Biochemist: The target is a DUF4177 domain-containing protein from Mycoplasmatota, possibly a single domain of it: MIMYKTEIIKGVKDTKLRSEKLAELINDQAKNGWDFESAIHAHKYDVIAIFKENPSYKLNQDINKGIKKVTSKFNKVVDAINSKE

The starting antibody Fv, numbered sequentially along each chain, is: VH: DVQLQESGPSLVKPSQTLSLTCSVTGDSITNSFWSWIRKFPGNRLEYMGFVLPGGRPIYNPSLKSRISITRDTSKNQYYLDLNSVTTEDTATYYCANGFLEYWGQGTLVTVSA VL: DIVLTQSPATLSVTPGNSVSLSCRASQSVRDNLHWYQQKSHESPRLLIKYSSSLESGIPSRFSGSGSGTDFTLSINSVETEDFGMYFCQQNYLSPGTFGGGTKLEIK

Structure prediction before any mutation:
């Protein structure tokens, strides 16, 4: 199931700074597996942005968790073997 | 002033498609997000889905096989189609802007044989 | 889906007294939590957006607070026109969801 979320940039009157904050938000969300979809101006100086979950990022996170779990189990076995000496 | 008004039938038979129109005045539908919400008997509200400024819909996953939200920018209208309805789809249906600031008056749709 | 749990389900109050309504989210919605009033035979009316921002035209006796998972709508000195249903709503994660409502009624 593909998730969407919204984020808001509130009360930034300066249009250049507001655009810079939106670009920072887009880049930060991309690093965390959220791809930019759309944005609108809300009342006054607010920007509401919609993001879509990146399914490839979620899959890679699940694989990495599995790898860490297997590595931890392997190390415990090696430690147990070595402790018998 | 943004105003929204729902229109469509008040009675739909089971297994048919429920079709509603939202007419928007005071803004172009290409400038915002536009939503459908319904309220069941017993005061339970459900966000059904919305359409993005570019026309791409995003649906509640619980409805994804049955729901379609489309628009006609030349008429400044957007639409709800809900397929294969049952009596459990009886509700008051609202159109609203995407962040639910402006709502239509609501239209009761009864699904009955 | 993010579940919003409102309490109490019904709140009886004498006009002039103050009340607080609770909304709890099953996971963080940050401040993307909004409050609506719905009177009989009317459409929902936005009161508070983004947890604490009062919507234009809403009396100042309404206020909102909270972030993350715990949110409160407060009505200072309830007036007879305030009776009806109150819903919280989140737009942080799809699908957007509503709480089950709190009915505010005259005592």
């Amino acid at each position: 199931m593909i998730m969407y979320k919204t984020e808001i940039i509130k009360g930034v009157k300066d249009t250049k700074l507001r655009s810079e904050k939106l670009a920072e938000l887009i880049n930060d969300q991309a690093k965390n597996g959220w791809d930019f979809e759309s944005a609108i101006h809300a009342h006054k100086y607010d920007v509401i942005a919609i993001f879509k979950e990146n399914p490839s990022y979620k899959l890679n996170q699940d694989i990495n968790k599995g790898i860490k779990k297997v590595t931890s189990k392997f190390n415990k076995v090696v430690d147990a073997i070595n402790s018998k000496e | 002033d943004v105003q929204l008004q729902e229109s469509g039938p008040s009675l739909v038979k089971p297994s048919q498609t429920l079709s509603l129109t939202c007419s928007v005045t005071g803004d172009s539908i290409t400038n915002s997000f536009w939503s459908w919400i319904r309220k069941f008997p017993g005061n339970r509200l459900e966000y059904m889905g919305f359409v993005l400024p570019g026309g791409r819909p995003i649906y509640n996953p619980s409805l994804k096989s049955r729901i379609s939200i489309t628009r006609d920018t030349s008429k400044n209208q957007y639409y709800l189609d809900l397929n294969s309805v049952t009596t459990e789809d009886t509700a008051t249906y609202y159109c609203a802007n995407g962040f639910l600031e402006y709502w239509g008056q609501g239209t009761l749709v009864t699904v009955s044989a | 889906d993010i579940v919003l749990t409102q309490s109490p389900a019904t709140l009886s109050v004498t006009p002039g007294n103050s009340v607080s309504l609770s909304c709890r989210a099953s996971q963080s919605v940050r401040d993307n939590l909004h409050w609506y009033q719905q009177k009989s035979h009317e459409s929902p009316r936005l009161l508070i957006k983004y947890s604490s921002s009062l919507e234009s035209g809403i009396p100042s006796r309404f206020s909102g607070s909270g972030s993350g998972t715990d949110f409160t709508l407060s009505i200072n000195s309830v007036e007879t026109e305030d009776f009806g249903m109150y819903f919280c709503q989140q737009n942080y994660l799809s699908p957007g969801t509503f709480g089950g409502g709190t009915k505010l009624e005259i005592k």

The structures are computed rather than measured, so every effect on binding is a prediction.

I'm deciding whether to order the variant with VH Phe99Leu and VL Arg30Leu. The phenylalanine rests against target Ile40 and Ile48, and the arginine forms a salt bridge with target Glu7. Is it predicted to bind better or worse than the starting design?

Structural biologist: Far worse; predicted binding drops sharply, so the starting design remains the current lead. The variant has no reliable placement on the target. Losing the charge pair is a plausible cause, but the mutations come together and neither can be singled out.

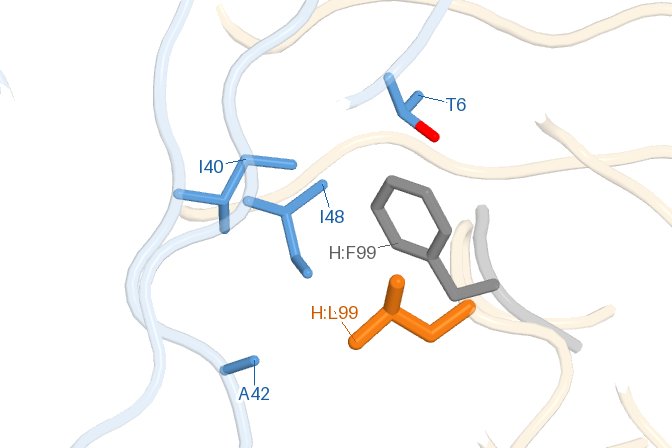
VH Phe99Leu, with the old side chain in gray, the new one in orange, and target Thr6, Ile40, Ala42 and Ile48 in blue. The close-ups each come from a single predicted structure, whose polar contacts are dashed; only those that persist from model to model count as bonds in the text.

Biochemist: Tell me whether VH Phe99Ala alone, removing that ring from target Ile40 and Ile48, gains or loses affinity.

Structural biologist: Neither; predicted affinity is about the same, and the mutation is not kept. Alanine only grazes target Ile48, so the ring seems to add little net benefit here. That casts suspicion on VL Arg30Leu in the previous variant, although leucine and alanine need not behave alike at VH 99.

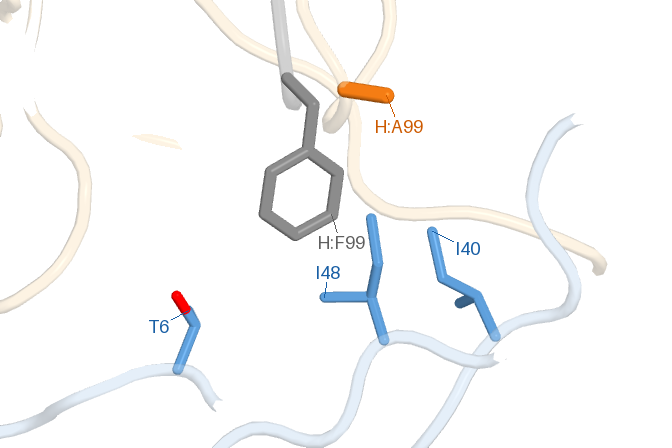
VH Phe99Ala beside target Thr6, Ile40 and Ile48.

Biochemist: VH Arg56 hydrogen-bonds to target Tyr4 and pairs with target Glu37, while sitting near the like charge of target Lys52. Assess whether VH Arg56Phe is likely to gain or lose affinity.

Structural biologist: Likely to lose a great deal, so arginine stays. No dependable bound arrangement emerges. Phenylalanine can supply neither the hydrogen bond nor the salt bridge, which presumably outweigh any repulsion from the lysine.

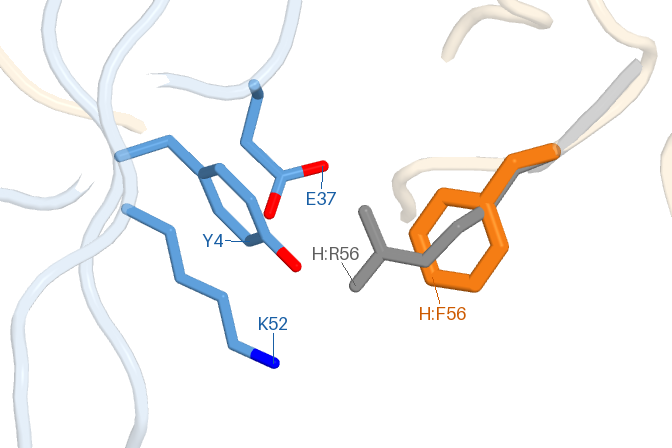
VH Arg56Phe laid onto the earlier design's pose, with target Tyr4, Glu37 and Lys52.

Biochemist: VL Tyr92 lies against target Lys5, and its backbone hydrogen-bonds to that of target Thr6. True or false: relative to the current lead, VL Tyr92Leu would favor binding.

Structural biologist: False; it is predicted to disfavor binding, and tyrosine is retained. The modeled complex is too uncertain to assign contacts to leucine. Perhaps a flat ring supports the lysine's hydrocarbon stem, and steadies the backbone pairing, better than a branched side chain does.

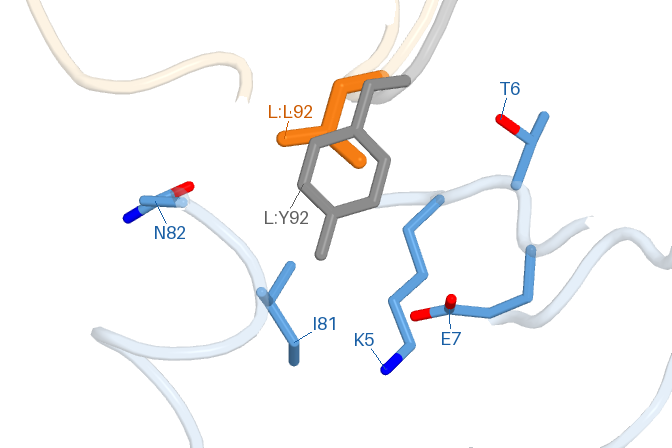
VL Tyr92Leu with target Lys5, Thr6, Glu7, Ile81 and Asn82.

Biochemist: VH Pro53 touches target Ile40, and VL Asn32 hydrogen-bonds to target Thr6. Were the binder to carry VH Pro53Arg and VL Asn32Glu, how would it fare?

Structural biologist: Likely far worse than the current lead, so both are dropped. The binder cannot be positioned with confidence. Either a bulky charge beside the isoleucine or a partly buried carboxylate near the threonine could be costly, since charged groups resist giving up water.

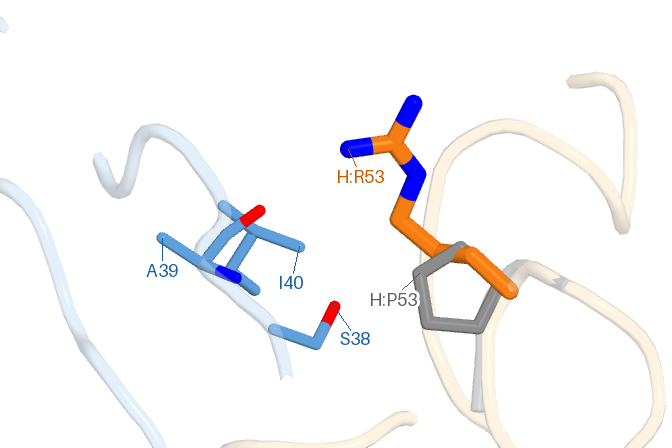
VH Pro53Arg laid onto the earlier design's pose, with target Ser38, Ala39 and Ile40.

Biochemist: VL Ser94 contacts target Tyr4, pairing with it backbone to backbone and also bonding to that backbone through its hydroxyl. Could you say whether the binder attaches better after VL Ser94Leu?

Structural biologist: Yes, it is predicted to attach better, and this becomes the current lead. Leucine gives up the hydroxyl bond but keeps the backbone pairing and nestles against target Tyr4 and Thr6. The added nonpolar contact probably more than repays the lost bond.

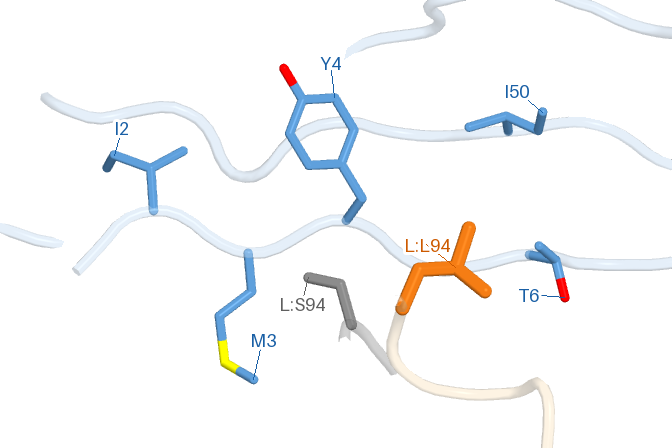
VL Ser94Leu among target Ile2, Met3, Tyr4, Thr6 and Ile50.

Biochemist: VL Asp31 forms a salt bridge with target Lys10. If I order VL Asp31Pro, should I expect better or worse binding?

Structural biologist: Worse; computed binding drops, so aspartate stays. Proline makes no lasting contact with the target, and a new hydrogen bond from VL Lys49 to target His43 apparently fails to compensate. The lost charge pair is the likely cost, though proline may also constrain the loop.

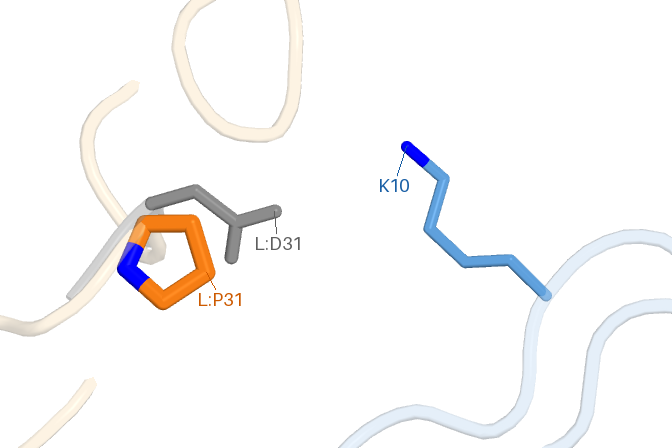
VL Asp31Pro with target Lys10.

Biochemist: VL Arg30 pairs with target Glu7, and the backbone of VL Asn91 hydrogen-bonds to target Thr6. Tell me whether VL Arg30Gln with VL Asn91Asp gains or loses affinity.

Structural biologist: It loses predicted affinity, and neither mutation is kept. The aspartate preserves the backbone bond, while the glutamine hardly reaches target Glu7. The missing salt bridge is again a suspect, but the new negative charge at VL 91 could contribute.

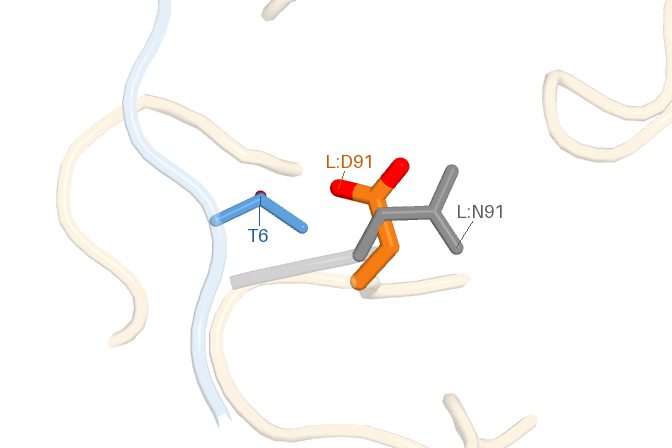
VL Asn91Asp beside target Thr6.

Biochemist: VL Leu93 sits against target Met3. Assess whether VL Leu93Tyr is likely to gain or lose affinity.

Structural biologist: Likely to gain, and it joins VL Leu94 in the current lead. Tyrosine keeps the contact with target Met3 and extends to target Lys5. Its long aromatic side chain probably helps by spanning both residues along this face of the strand.

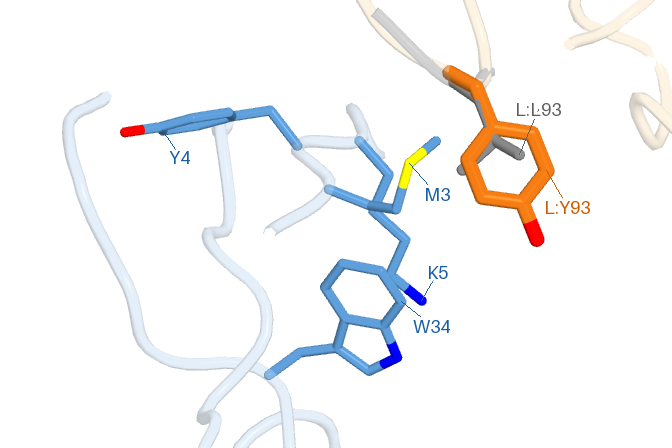
VL Leu93Tyr with target Met3, Tyr4, Lys5 and Trp34.

Biochemist: True or false: VL Tyr93His, changing the ring that now covers target Met3 and Lys5, would favor binding.

Structural biologist: False; it is expected to weaken binding, so tyrosine stays. Histidine reaches target Met3 but not Lys5, just as leucine does. That suggests an aromatic ring alone is insufficient, and that reach or nonpolar area matters.

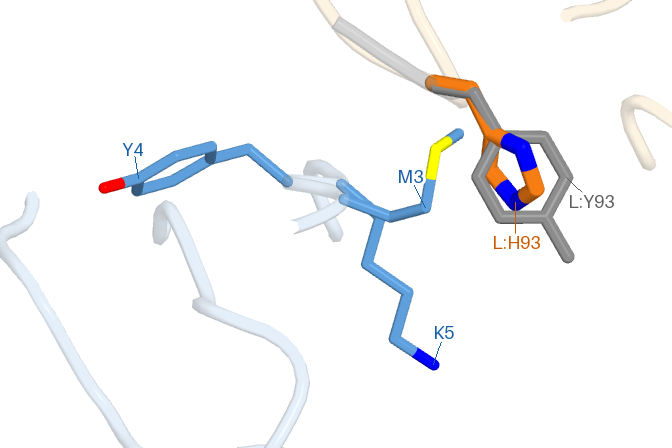
VL Tyr93His, with the old binder laid onto the new pose, near target Met3, Tyr4 and Lys5.

Biochemist: VH Leu52 leans on target Glu37. Were the binder to carry VH Leu52Arg, how would it fare?

Structural biologist: Likely on par with the current lead, which keeps its leucine. Arginine forms a salt bridge with target Glu37 and a hydrogen bond to target Ser38. Those contacts don't explain the lack of gain; the cost of dehydrating and ordering the arginine may cancel them.

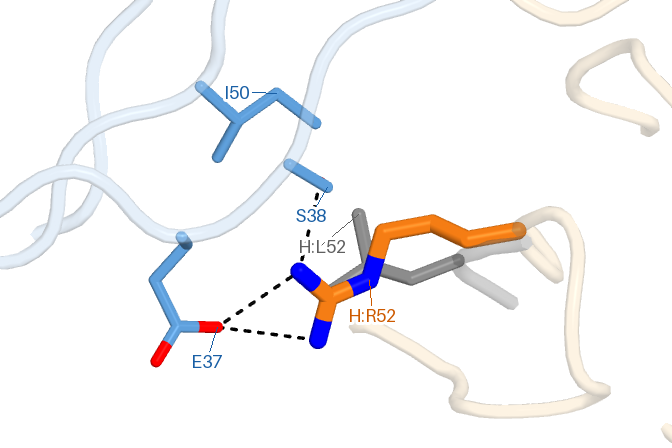
VH Leu52Arg with target Glu37, Ser38 and Ile50.

Biochemist: VL Tyr92 still rests on target Lys5 and pairs with the backbone of target Thr6. Could you say whether the binder attaches better after VL Tyr92Arg?

Structural biologist: No, it is predicted to attach less well, and the mutation is set aside. Arginine keeps the pairing, adds a hydrogen bond to the backbone of target Thr6 and forms a salt bridge with target Glu7. However, it puts positive charge beside target Lys5. Together with the leucine result, this suggests that the ring matters, with repulsion a possible extra cost here.

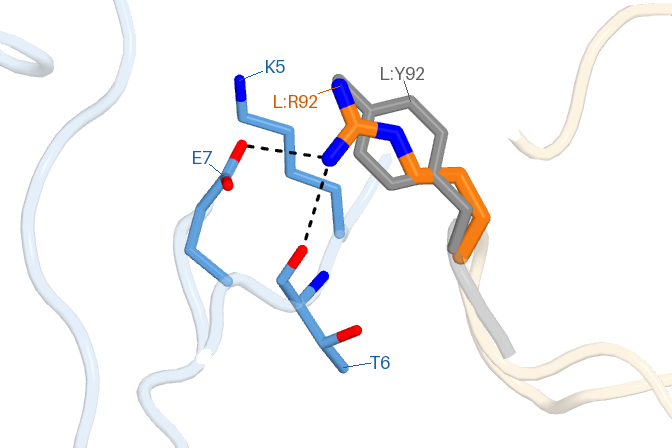
VL Tyr92Arg beside target Lys5, Thr6 and Glu7.

Biochemist: I'm considering VH Phe99Ala on the current lead, where the ring still meets target Ile40 and Ile48. Does it bind better or worse?

Structural biologist: Neither; modeled binding is about the same, so the current lead stands. Alanine just brushes target Ile48, and VL Leu94 loses its contact with target Ile50. The ring again appears to bring little net benefit.

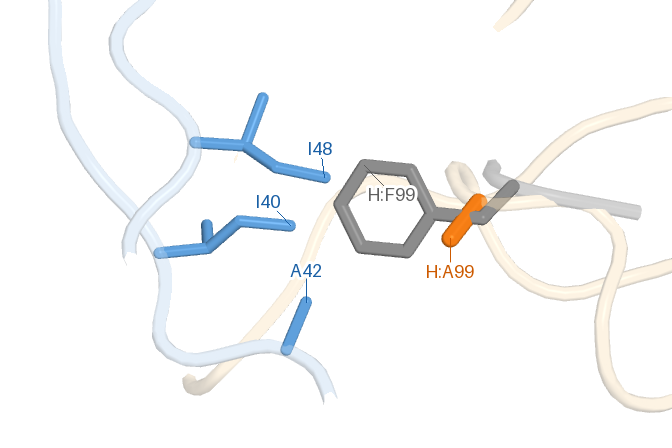
VH Phe99Ala with target Ile40, Ala42 and Ile48.

Biochemist: VL Tyr50 lies across target Ile8 and Lys10. Tell me whether VL Tyr50Leu gains or loses affinity.

Structural biologist: Neither; predicted affinity holds, and the mutation is not adopted. Leucine stays against target Ile8 but lets go of target Lys10, so the ring's contact with that lysine seems dispensable.

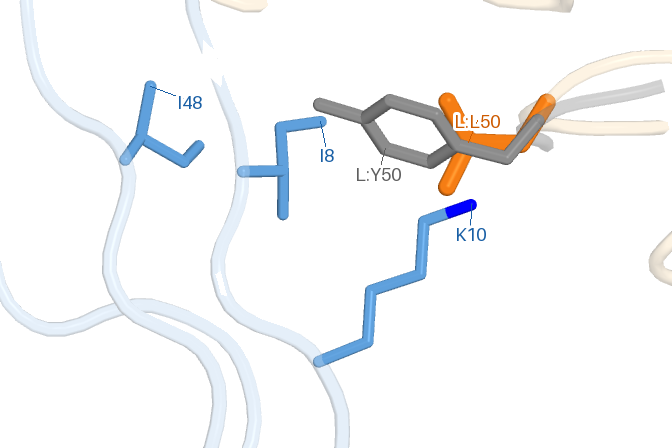
VL Tyr50Leu near target Ile8, Lys10 and Ile48.

Biochemist: VH Pro53 touches target Ile40, while VH Gly98 has no consistent target contact. Assess whether VH Pro53Thr with VH Gly98Phe is likely to gain or lose affinity.

Structural biologist: Likely to gain, and both enter the current lead. The threonine lightly contacts target Ser38 and Ile40, and the phenylalanine skims target Thr6, Ile48 and Ile50. VH Phe33 now also meets target Ser38 and Ala39, and VH Leu52 shifts from target Glu37 to Ser38. Meanwhile, VL Tyr50 releases target Lys10 and VL Tyr92 releases target Lys5. A closer overall fit of VH may explain the gain, but neither mutation can take the credit alone.

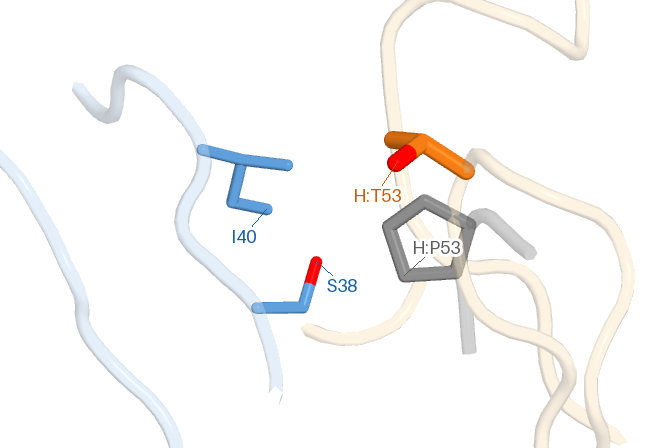
VH Pro53Thr beside target Ser38 and Ile40.

Biochemist: VH Phe99 now contacts target Ile40, Ala42 and Ile48. True or false: relative to the current lead, VH Phe99Ala would favor binding.

Structural biologist: True, by prediction, and it is carried forward. Alanine scarcely touches target Ile48, but VH Phe98 settles onto that residue, VH Thr53 hydrogen-bonds to target Ser38, and VL Tyr50 regains target Lys10. VL Asn32 and Leu94 lose their contacts with target Thr6, and VL Tyr93 leaves target Lys5, so those are apparently not essential. Since the same mutation is neutral in both earlier backgrounds, it probably helps here by making room for the neighboring ring at VH 98.

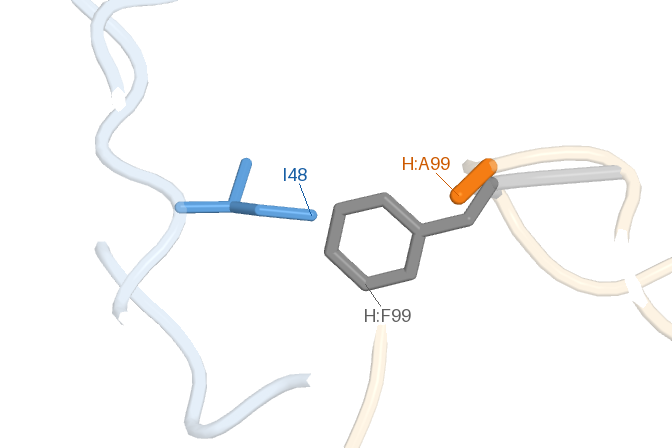
VH Phe99Ala, with the old binder laid onto the new pose, near target Ile48.

Biochemist: Which design comes out best overall?

Structural biologist: That variant, carrying VH Pro53Thr, Gly98Phe and Phe99Ala with VL Leu93Tyr and Ser94Leu. It is predicted to bind far better than the start, with a confidently modeled interface. Its sequence is: VH: DVQLQESGPSLVKPSQTLSLTCSVTGDSITNSFWSWIRKFPGNRLEYMGFVLTGGRPIYNPSLKSRISITRDTSKNQYYLDLNSVTTEDTATYYCANFALEYWGQGTLVTVSA VL: DIVLTQSPATLSVTPGNSVSLSCRASQSVRDNLHWYQQKSHESPRLLIKYSSSLESGIPSRFSGSGSGTDFTLSINSVETEDFGMYFCQQNYYLPGTFGGGTKLEIK

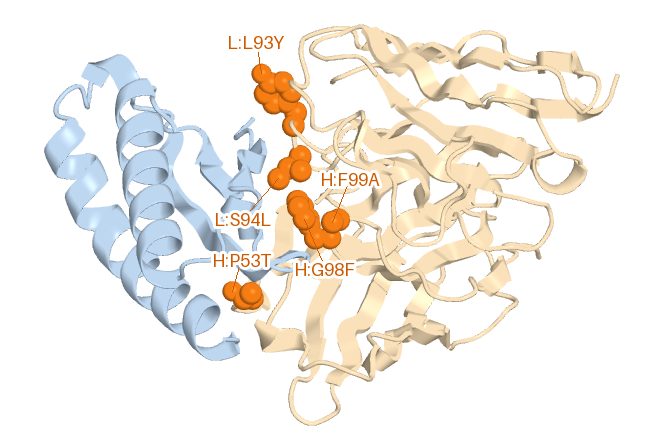
The whole final complex, with the target in pale blue, the binder in pale orange and side chains that differ from the start as orange spheres.

Biochemist: What does this target want from a binder?

Structural biologist: The predictions favor backbone pairing of VL 92 and 94 with target Thr6 and Tyr4, backed by substantial side chains: tyrosines at VL 92 and 93 and leucine at VL 94, together covering target Met3 through Thr6. On the hydrophobic patch of target Ile40, Ile48 and Ile50, they favor phenylalanines at VH 33 and 98, combined with a small residue at VH 99 and a threonine at VH 53 that bonds to target Ser38.

They also favor keeping the charge pairs: VH Arg56 with target Glu37, VL Asp31 with target Lys10 and, less certainly, VL Arg30 with target Glu7. They argue against replacing the ring at VL 92 with leucine or arginine, shrinking the one at VL 93, or introducing charges at VH 53 and VL 32 together. A new salt bridge alone is no assurance of better predicted binding; the gains appear to come mainly from well-fitted packing that leaves the existing charge pairs intact.